The starting design was a 91-residue helical minibinder against a bacterial DinB-like domain-containing protein. All structures and changes in binding described here were predicted, and none was measured.

Target: MGEHVLSDRELLFRFLSGAKQLQGIVENLPEAELDLSREPDTWSIRQIVHHLADDGDVWSMCIKKAIAIPGAIVRFEGFPGNRPWAAALEFDKRPIGTALELITAHRRYLGELLEHFSSAWGRIVRLANSAGEVVQEMSVREMVEMLADHMWGHIAKIEAILHGMHNGPGPFGLPWLILFVLGC

Starting design: MSRRDRAIRRIIRRALRRIIRNIDEVEASEDFLKEIIELVKFVISITRDEEDKRLIRRSLKRVKRFEPDSDHGILQFQIVRLLKLLERRLR

Co-folded model of the target and the binder:
């Protein structure tokens, strides 16, 4: 069982460097390129940037809660999911400048906070379902890792869009049935 | 491990990566959750390590404690965590 665990410093670097990379890729893109998507009915770069801003906003508050109120219960009541959220706030129509500033500011602010509270990486929040049951705990470290991975994952999608790379069949272009038949 | 077994695992890991890459824009409907559950059951059936099986089953049980209608956003996040666990344990 060889698990590679990044040090807190390495993880923070990955978290911060992702935001810098995103900024470098998208901040000077022409409007027409912001509206490119990999395939019909998939998100454009514009939509991805707004998604990253709002997703980061939600999880930044969770991280602050874990630091300030260890063990705090967190719920996401009323959040309709990523796709309806993106539609309701018209991610496909708005300029990205302020969203990018928000992403950058959130990451820098959290970085400063984590350097100040260097012993807080193990502090947790408790995630509850709509019935009020605590289902899972997440540490500051786990949330920072999730946000870093999420950012780099979307950076890879943005680069694929800009380079004109086709997805083969989409993520669901491989019939699920074929997968199950192979193992049976 | 046979050549066939390795090939099956590679196919599944590729499918997992494709789902994870695009999951944020997918509506996490009841039908989508059912498909995810079937994929997880299949991965369990080909997993040899008993501790890996237990970890995957526990994660699946956790996902099932969220309701598609009222927990939609957090359910999506929980599905991503489960799929990443599958990807890490399929070697």
């Amino acid at each position: 069982m060889g698990e590679h665990v990044l040090s807190d410093r390495e993880l923070l670097f990955r978290f911060l460097s992702g935001a810098k990379q995103l900024q470098g890729i998208v901040e000077n893109l022409p409007e027409a390129e912001l509206d490119l998507s990999r395939e019909p009915d998939t998100w454009s770069i514009r939509q991805i940037v707004h998604h990253l801003a709002d997703d980061g906003d939600v999880w930044s508050m969770c991280i602050k809660k874990a630091i300030a109120i260890p063990g705090a219960i967190v719920r996401f009541e009323g959040f309709p999911g990523n796709r309806p959220w993106a539609a309701a706030l018209e991610f496909d129509k708005r300029p990205i400048g302020t969203a990018l500033e928000l992403i950058t500011a959130h990451r820098r602010y959290l970085g400063e906070l984590l350097e100040h509270f260097s012993s807080a990486w193990g502090r947790i929040v408790r995630l509850a379902n709509s019935a009020g049951e605590v289902v899972q705990e997440m540490s500051v470290r786990e949330m920072v890792e999730m946000l870093a991975d999420h950012m780099w994952g979307h950076i890879a999608k943005i680069e694929a869009i800009l380079h004109g790379m086709h997805n083969g069949p989409g993520p669901f272009g491989l019939p699920w049935l074929i997968l199950f038949v192979l193992g049976c | 491990m046979s050549r066939r077994d390795r090939a099956i695992r590679r196919i599944i890991r590729r499918a997992l990566r494709r789902i994870i890459r695009n999951i944020d824009e997918v509506e996490a409907s009841e039908d989508f959750l059912k498909e995810i559950i079937e994929l997880v059951k299949f991965v369990i059936s080909i997993t040899r390590d008993e501790e890996d099986k237990r970890l995957i089953r526990r994660s699946l049980k956790r996902v099932k404690r969220f309701e598609p209608d009222s927990d939609h956003g957090i359910l999506q996040f929980q599905i991503v965590r489960l799929l990443k666990l599958l990807e890490r344990r399929l070697r």

On binder helix 1, D24 hydrogen-bonded to the target's H51, N82, H150 and H154, while E25 lay against target T42 and W43 and formed a salt bridge with K157. Helix 3 and the following loop ran along target N129, S130 and E133 to Q136. Helix 4 set F77 against target W59, M138 and M146. Each trial mutated the incumbent, the best design up to that point.

## Trial 1: N22F

N22F left computed binding about level. On helix 1, the asparagine had only grazed target K157 and P171, whereas the phenylalanine rested against T42 and P171. The added contact brought no evident benefit, and the starting design remained the incumbent.

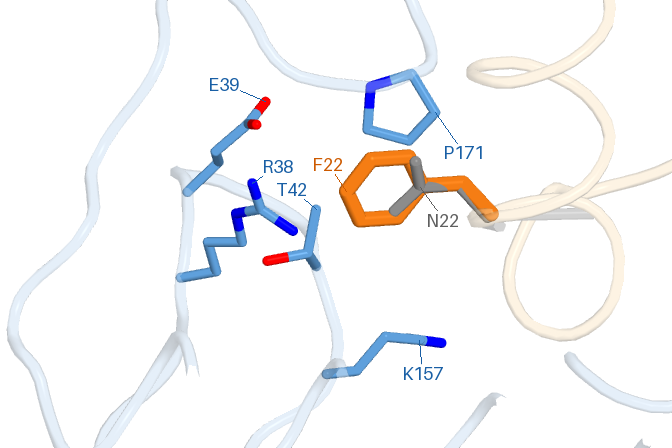
N22F near target T42, K157 and P171, with the old side chain gray, the new one orange and target residues blue. Dashes in these pictures mark polar contacts in a single prediction; the text follows the consensus of the predictions, so the two can differ.

## Trial 2: E38Q and F77M

With E38Q and F77M, the design ranked alongside the incumbent and was not kept. Binder position 38, on helix 2, had no lasting contact in either form. Methionine at 77 met the same target residues as phenylalanine (W59, M138 and M146), suggesting that this hydrophobic patch did not require a ring.

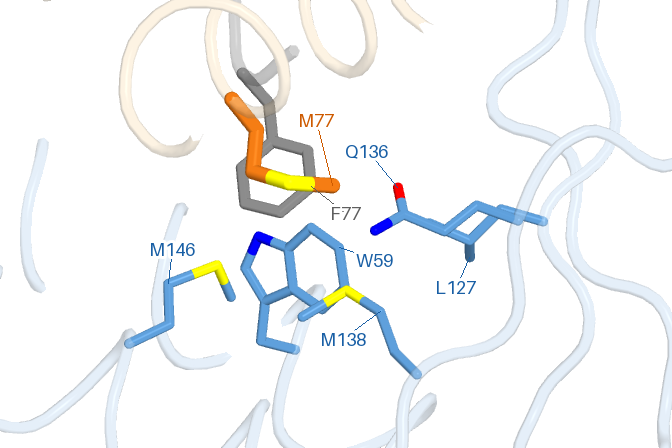
F77M beside target W59, M138 and M146.

## Trial 3: F42K and R65K

F42K with R65K was expected neither to help nor to hurt, and both were dropped. Position 42, on helix 2, stayed clear of the target. On helix 3, lysine at 65 preserved arginine's salt bridge to target E133, backbone hydrogen bond to N129 and contact with V135, but lost a hydrogen bond to the V134 backbone.

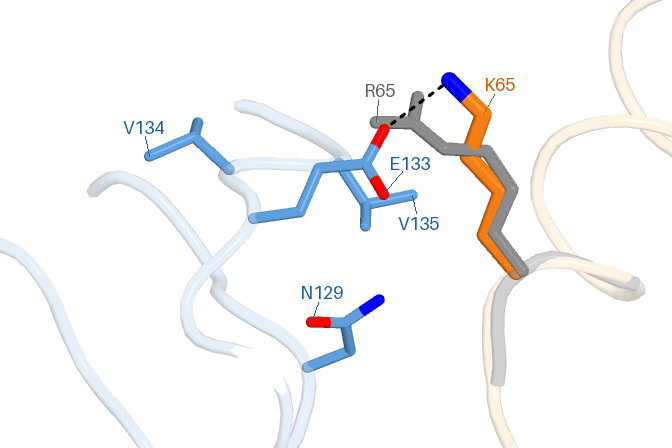
R65K with target N129, E133, V134 and V135.

## Trial 4: R18G and D24N

Computed binding fell sharply with R18G and D24N, and the pair was discarded. The binder could no longer be placed reliably, leaving no new contacts to interpret. R18 had only brushed target G168 and P169, while D24 had been enclosed by target W43, H51, H150 and H154. Removing its charge may have disrupted the histidine hydrogen bonds, and glycine may have destabilized helix 1, but the two effects could not be separated.

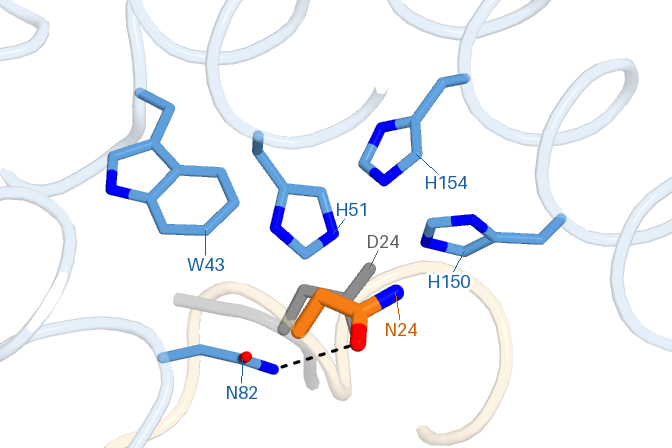
D24N at target W43, H51, N82, H150 and H154.

## Trial 5: R18L and R65K

R18L together with R65K made no appreciable difference to the ranking. Leucine at 18 replaced a glancing contact with nonpolar packing against target P169 and L177, and K65 kept the bridge to target E133. Elsewhere, binder R88 paired with target E3, while binder D24 lost a hydrogen bond to target N82. The incumbent stood.

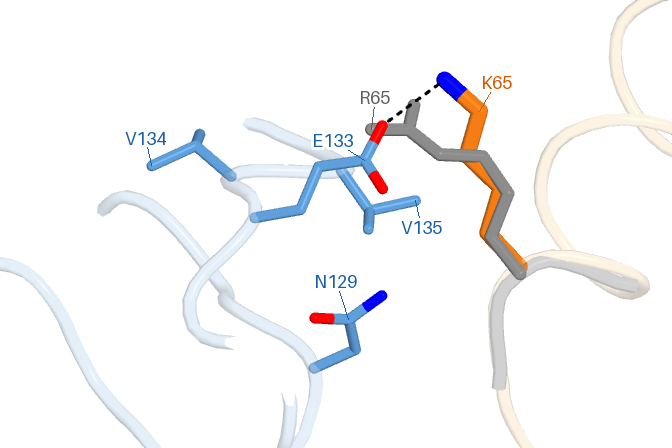
R65K alongside target N129, E133 and V135.

## Trial 6: S70L and H72R

Computed binding held steady with S70L and H72R, which were not retained. In the loop before helix 4, leucine at 70 exchanged serine's hydrogen bond to target S130 for simple contact. Arginine at 72 lay over target P80 and G81, as histidine had.

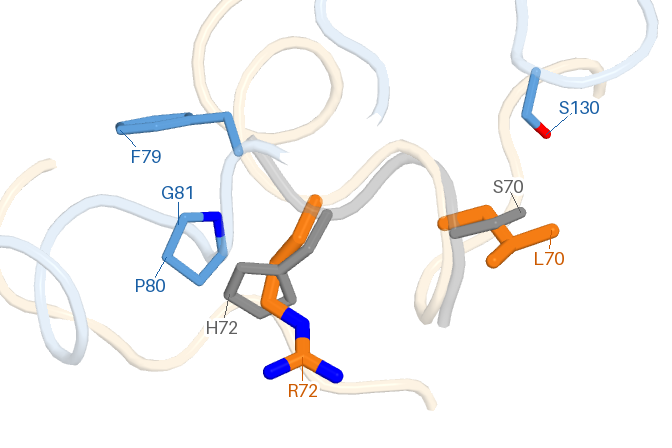
S70L and H72R near target S130, P80 and G81.

## Trial 7: E35L

E35L ranked higher and became the incumbent. The glutamate, on helix 2, had formed no persistent contact, but leucine settled against P175, I178 and L179 in the target's hydrophobic C-terminal helix. Helix 1 also engaged, with binder R18 reaching target G168 and L177, and binder I19 meeting target I178. Replacing a charge with a nonpolar side chain probably let this helix nestle against the binder.

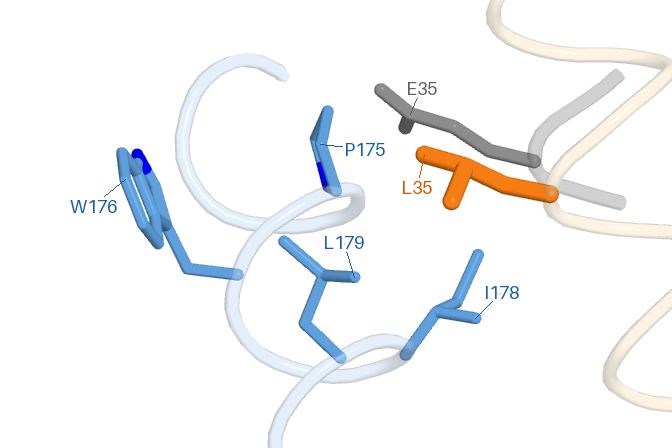
E35L against target P175, I178 and L179.

## Trial 8: R18L

R18L, added to the L35 design, raised computed binding and was carried forward. Leucine touched target G168 and L177, just as arginine had. Binder F42 also reached target C184, and binder R81 hydrogen-bonded to target Q136. Leucine plausibly suited the nonpolar surroundings better once L35 had engaged the C-terminal helix. That could account for the level result in trial 5, although R65K was also present there.

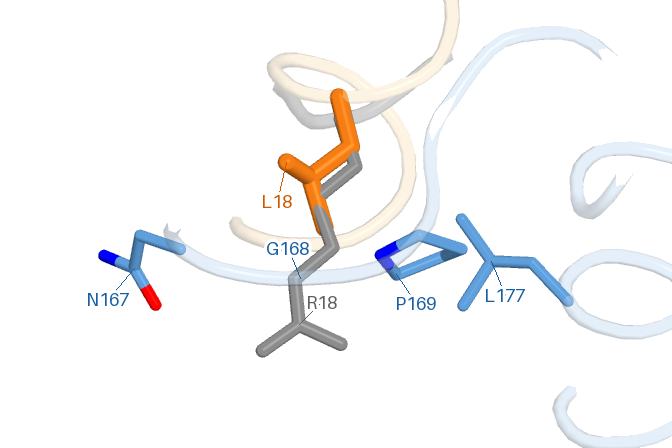
R18L next to target G168 and L177.

## Trial 9: I12A

I12A left the ranking essentially unchanged and was not adopted. Shortening this helix 1 side chain nearly removed its contact with target V181. Binder I8 and I11 gained contact with target C184, I11 also with F180, and binder F42 lost C184. The target's tip appeared able to settle in more than one way.

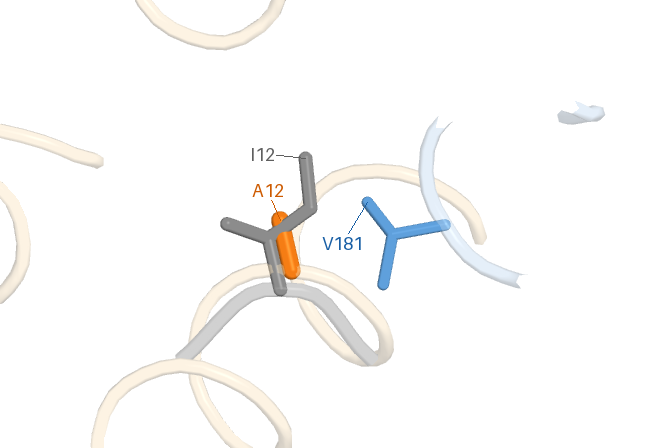
I12A opposite target V181.

## Trial 10: N22D and G73K

N22D with G73K was expected to help, and both entered the incumbent. N22 had lain against target G170, P171 and L174; aspartate kept P171 and formed a salt bridge with K157. On helix 4, G73 had scarcely reached target F79, whereas lysine extended along F76 and F79 to pair with D55. Binder R21 also gained hydrogen bonds to the backbone of target N167 and P169, though it now sat near the like-charged R38. Complementary charges offered a likely explanation, but neither mutation was tested alone.

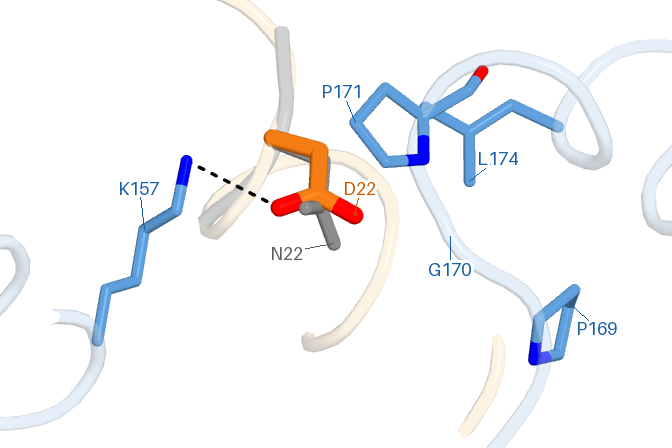
N22D near target K157, G170, P171 and L174.

## Trial 11: L39Q

L39Q ranked lower and was rejected. The leucine, on helix 2, had rested on target I178 and V181, while glutamine touched W176 instead. Binder A15 and L18 lost target L177, and binder I19 lost I178. The polar side chain apparently unsettled the whole hydrophobic cluster, which a new salt bridge from binder D22 to target R38 did not offset.

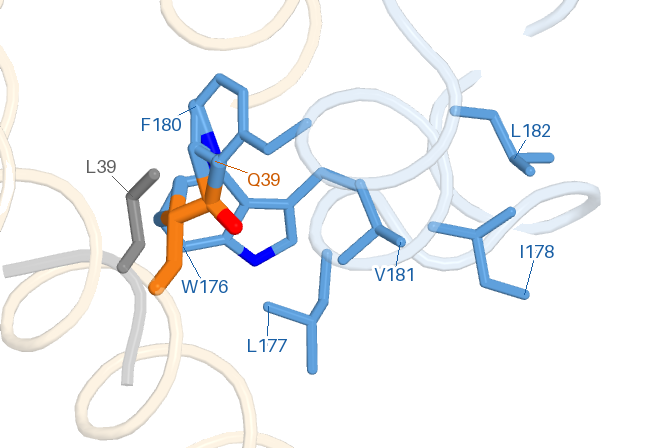
L39Q among target W176, I178 and V181.

## Trial 12: R54E and R65K

R54E with R65K produced no notable shift in computed binding, so the incumbent stayed. Position 54, on helix 3, did not engage the target with either charge. Lysine at 65 reproduced arginine's interactions with target N129, E133 and V135.

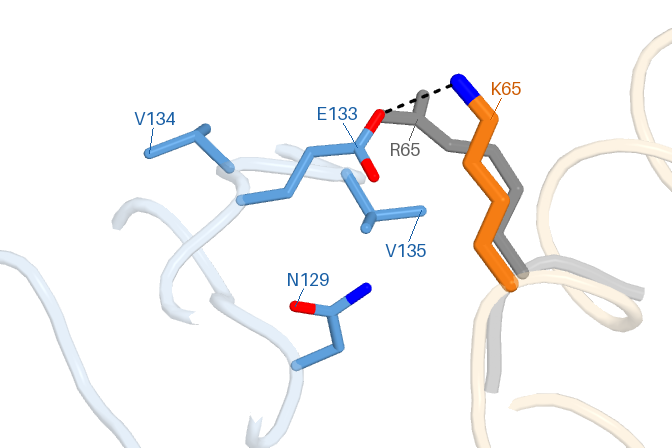
R65K facing target N129, E133 and V135.

## Trial 13: R65K

On its own, R65K ranked level with the incumbent and was not kept. The salt bridge to target E133 and the contacts with N129 and V135 persisted, indicating that either positive side chain could serve here.

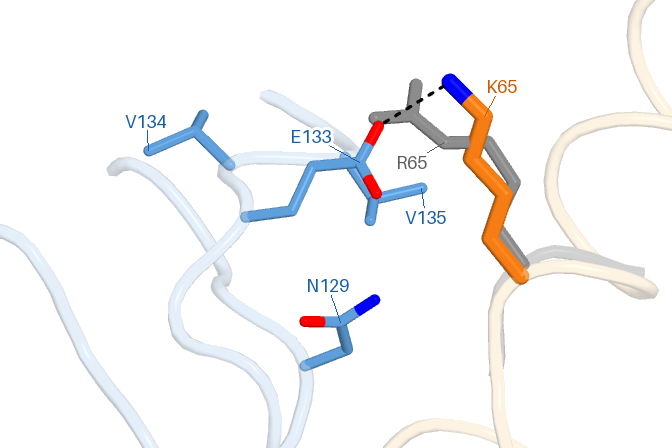
R65K and target residues N129, E133 and V135.

## Trial 14: R65K and S70G

Combining R65K with S70G had little effect on computed binding, and neither was retained. K65 again paired with target E133. Glycine at 70 gave up the hydrogen bond to target S130 and only skimmed F76 and S130. As with leucine in trial 6, that bond seemed dispensable.

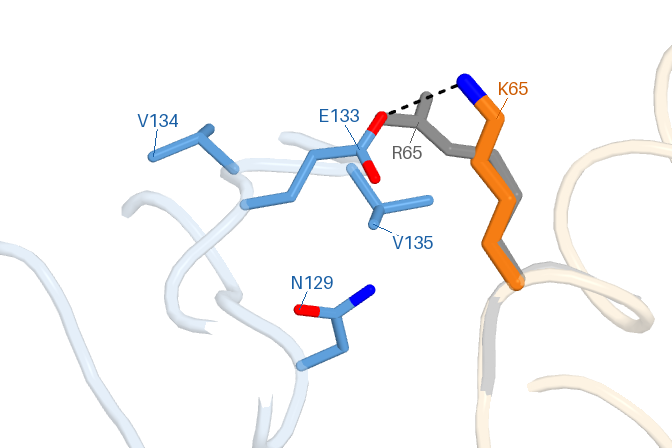
R65K by target N129, E133, V134 and V135.

## Trial 15: E67I and F77V

E67I with F77V was expected to be roughly neutral, and the incumbent remained. Loop position 67 stayed away from the target. Valine at 77 kept phenylalanine's contacts with target M138 and M146 and also touched W59. Binder F66 gained target L127 and A128, while binder D71 lost N129 and S130, suggesting a rearrangement without net benefit.

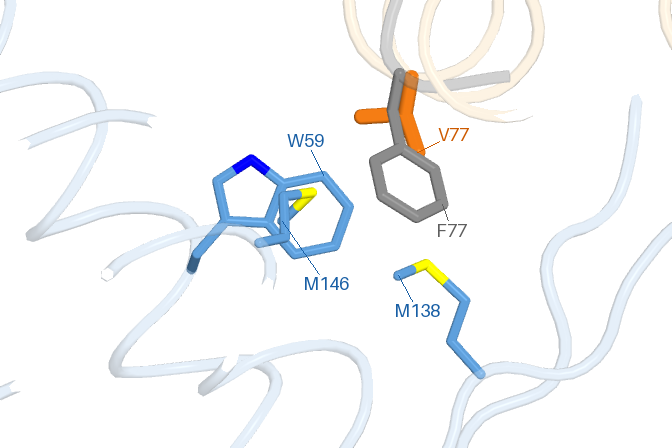
F77V beside target W59, M138 and M146.

## The final design

The best design came from trial 10 and carried R18L, N22D, E35L and G73K. It ranked far above the start, with a confidently predicted interface.

Final design: MSRRDRAIRRIIRRALRLIIRDIDEVEASEDFLKLIIELVKFVISITRDEEDKRLIRRSLKRVKRFEPDSDHKILQFQIVRLLKLLERRLR

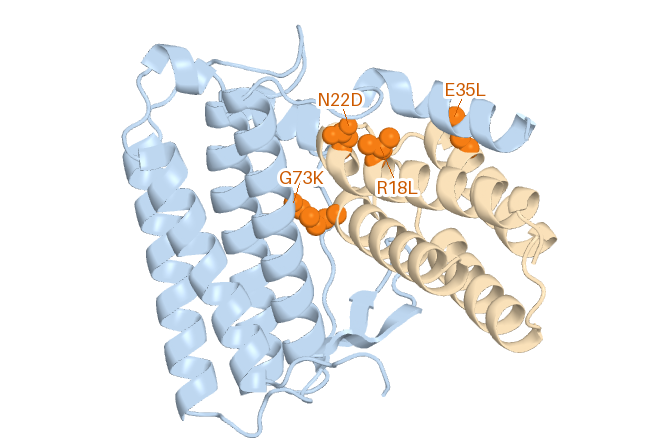
The final complex, with the target pale blue, the binder pale orange and side chains differing from the start as orange spheres.

The predictions favored a nonpolar face for the target's C-terminal helix, with leucines at binder positions 18, 35 and 39, supported by I19, covering target P175, L177, I178, L179 and V181. They also favored complementary charges, with binder D22 and E25 at target K157 and binder K73 at target D55, although D22 and K73 were supported only as a pair.

Binder position 65 accepted either arginine or lysine opposite target E133, and position 77 accepted phenylalanine, methionine or valine at target M138 and M146. Positions 12, 70 and 72 were tolerant of the substitutions tried. The predictions argued against a charged residue at binder position 35, a polar one at 39, and the combination of glycine at 18 with asparagine at 24, making aspartate the safer choice among the target's histidines.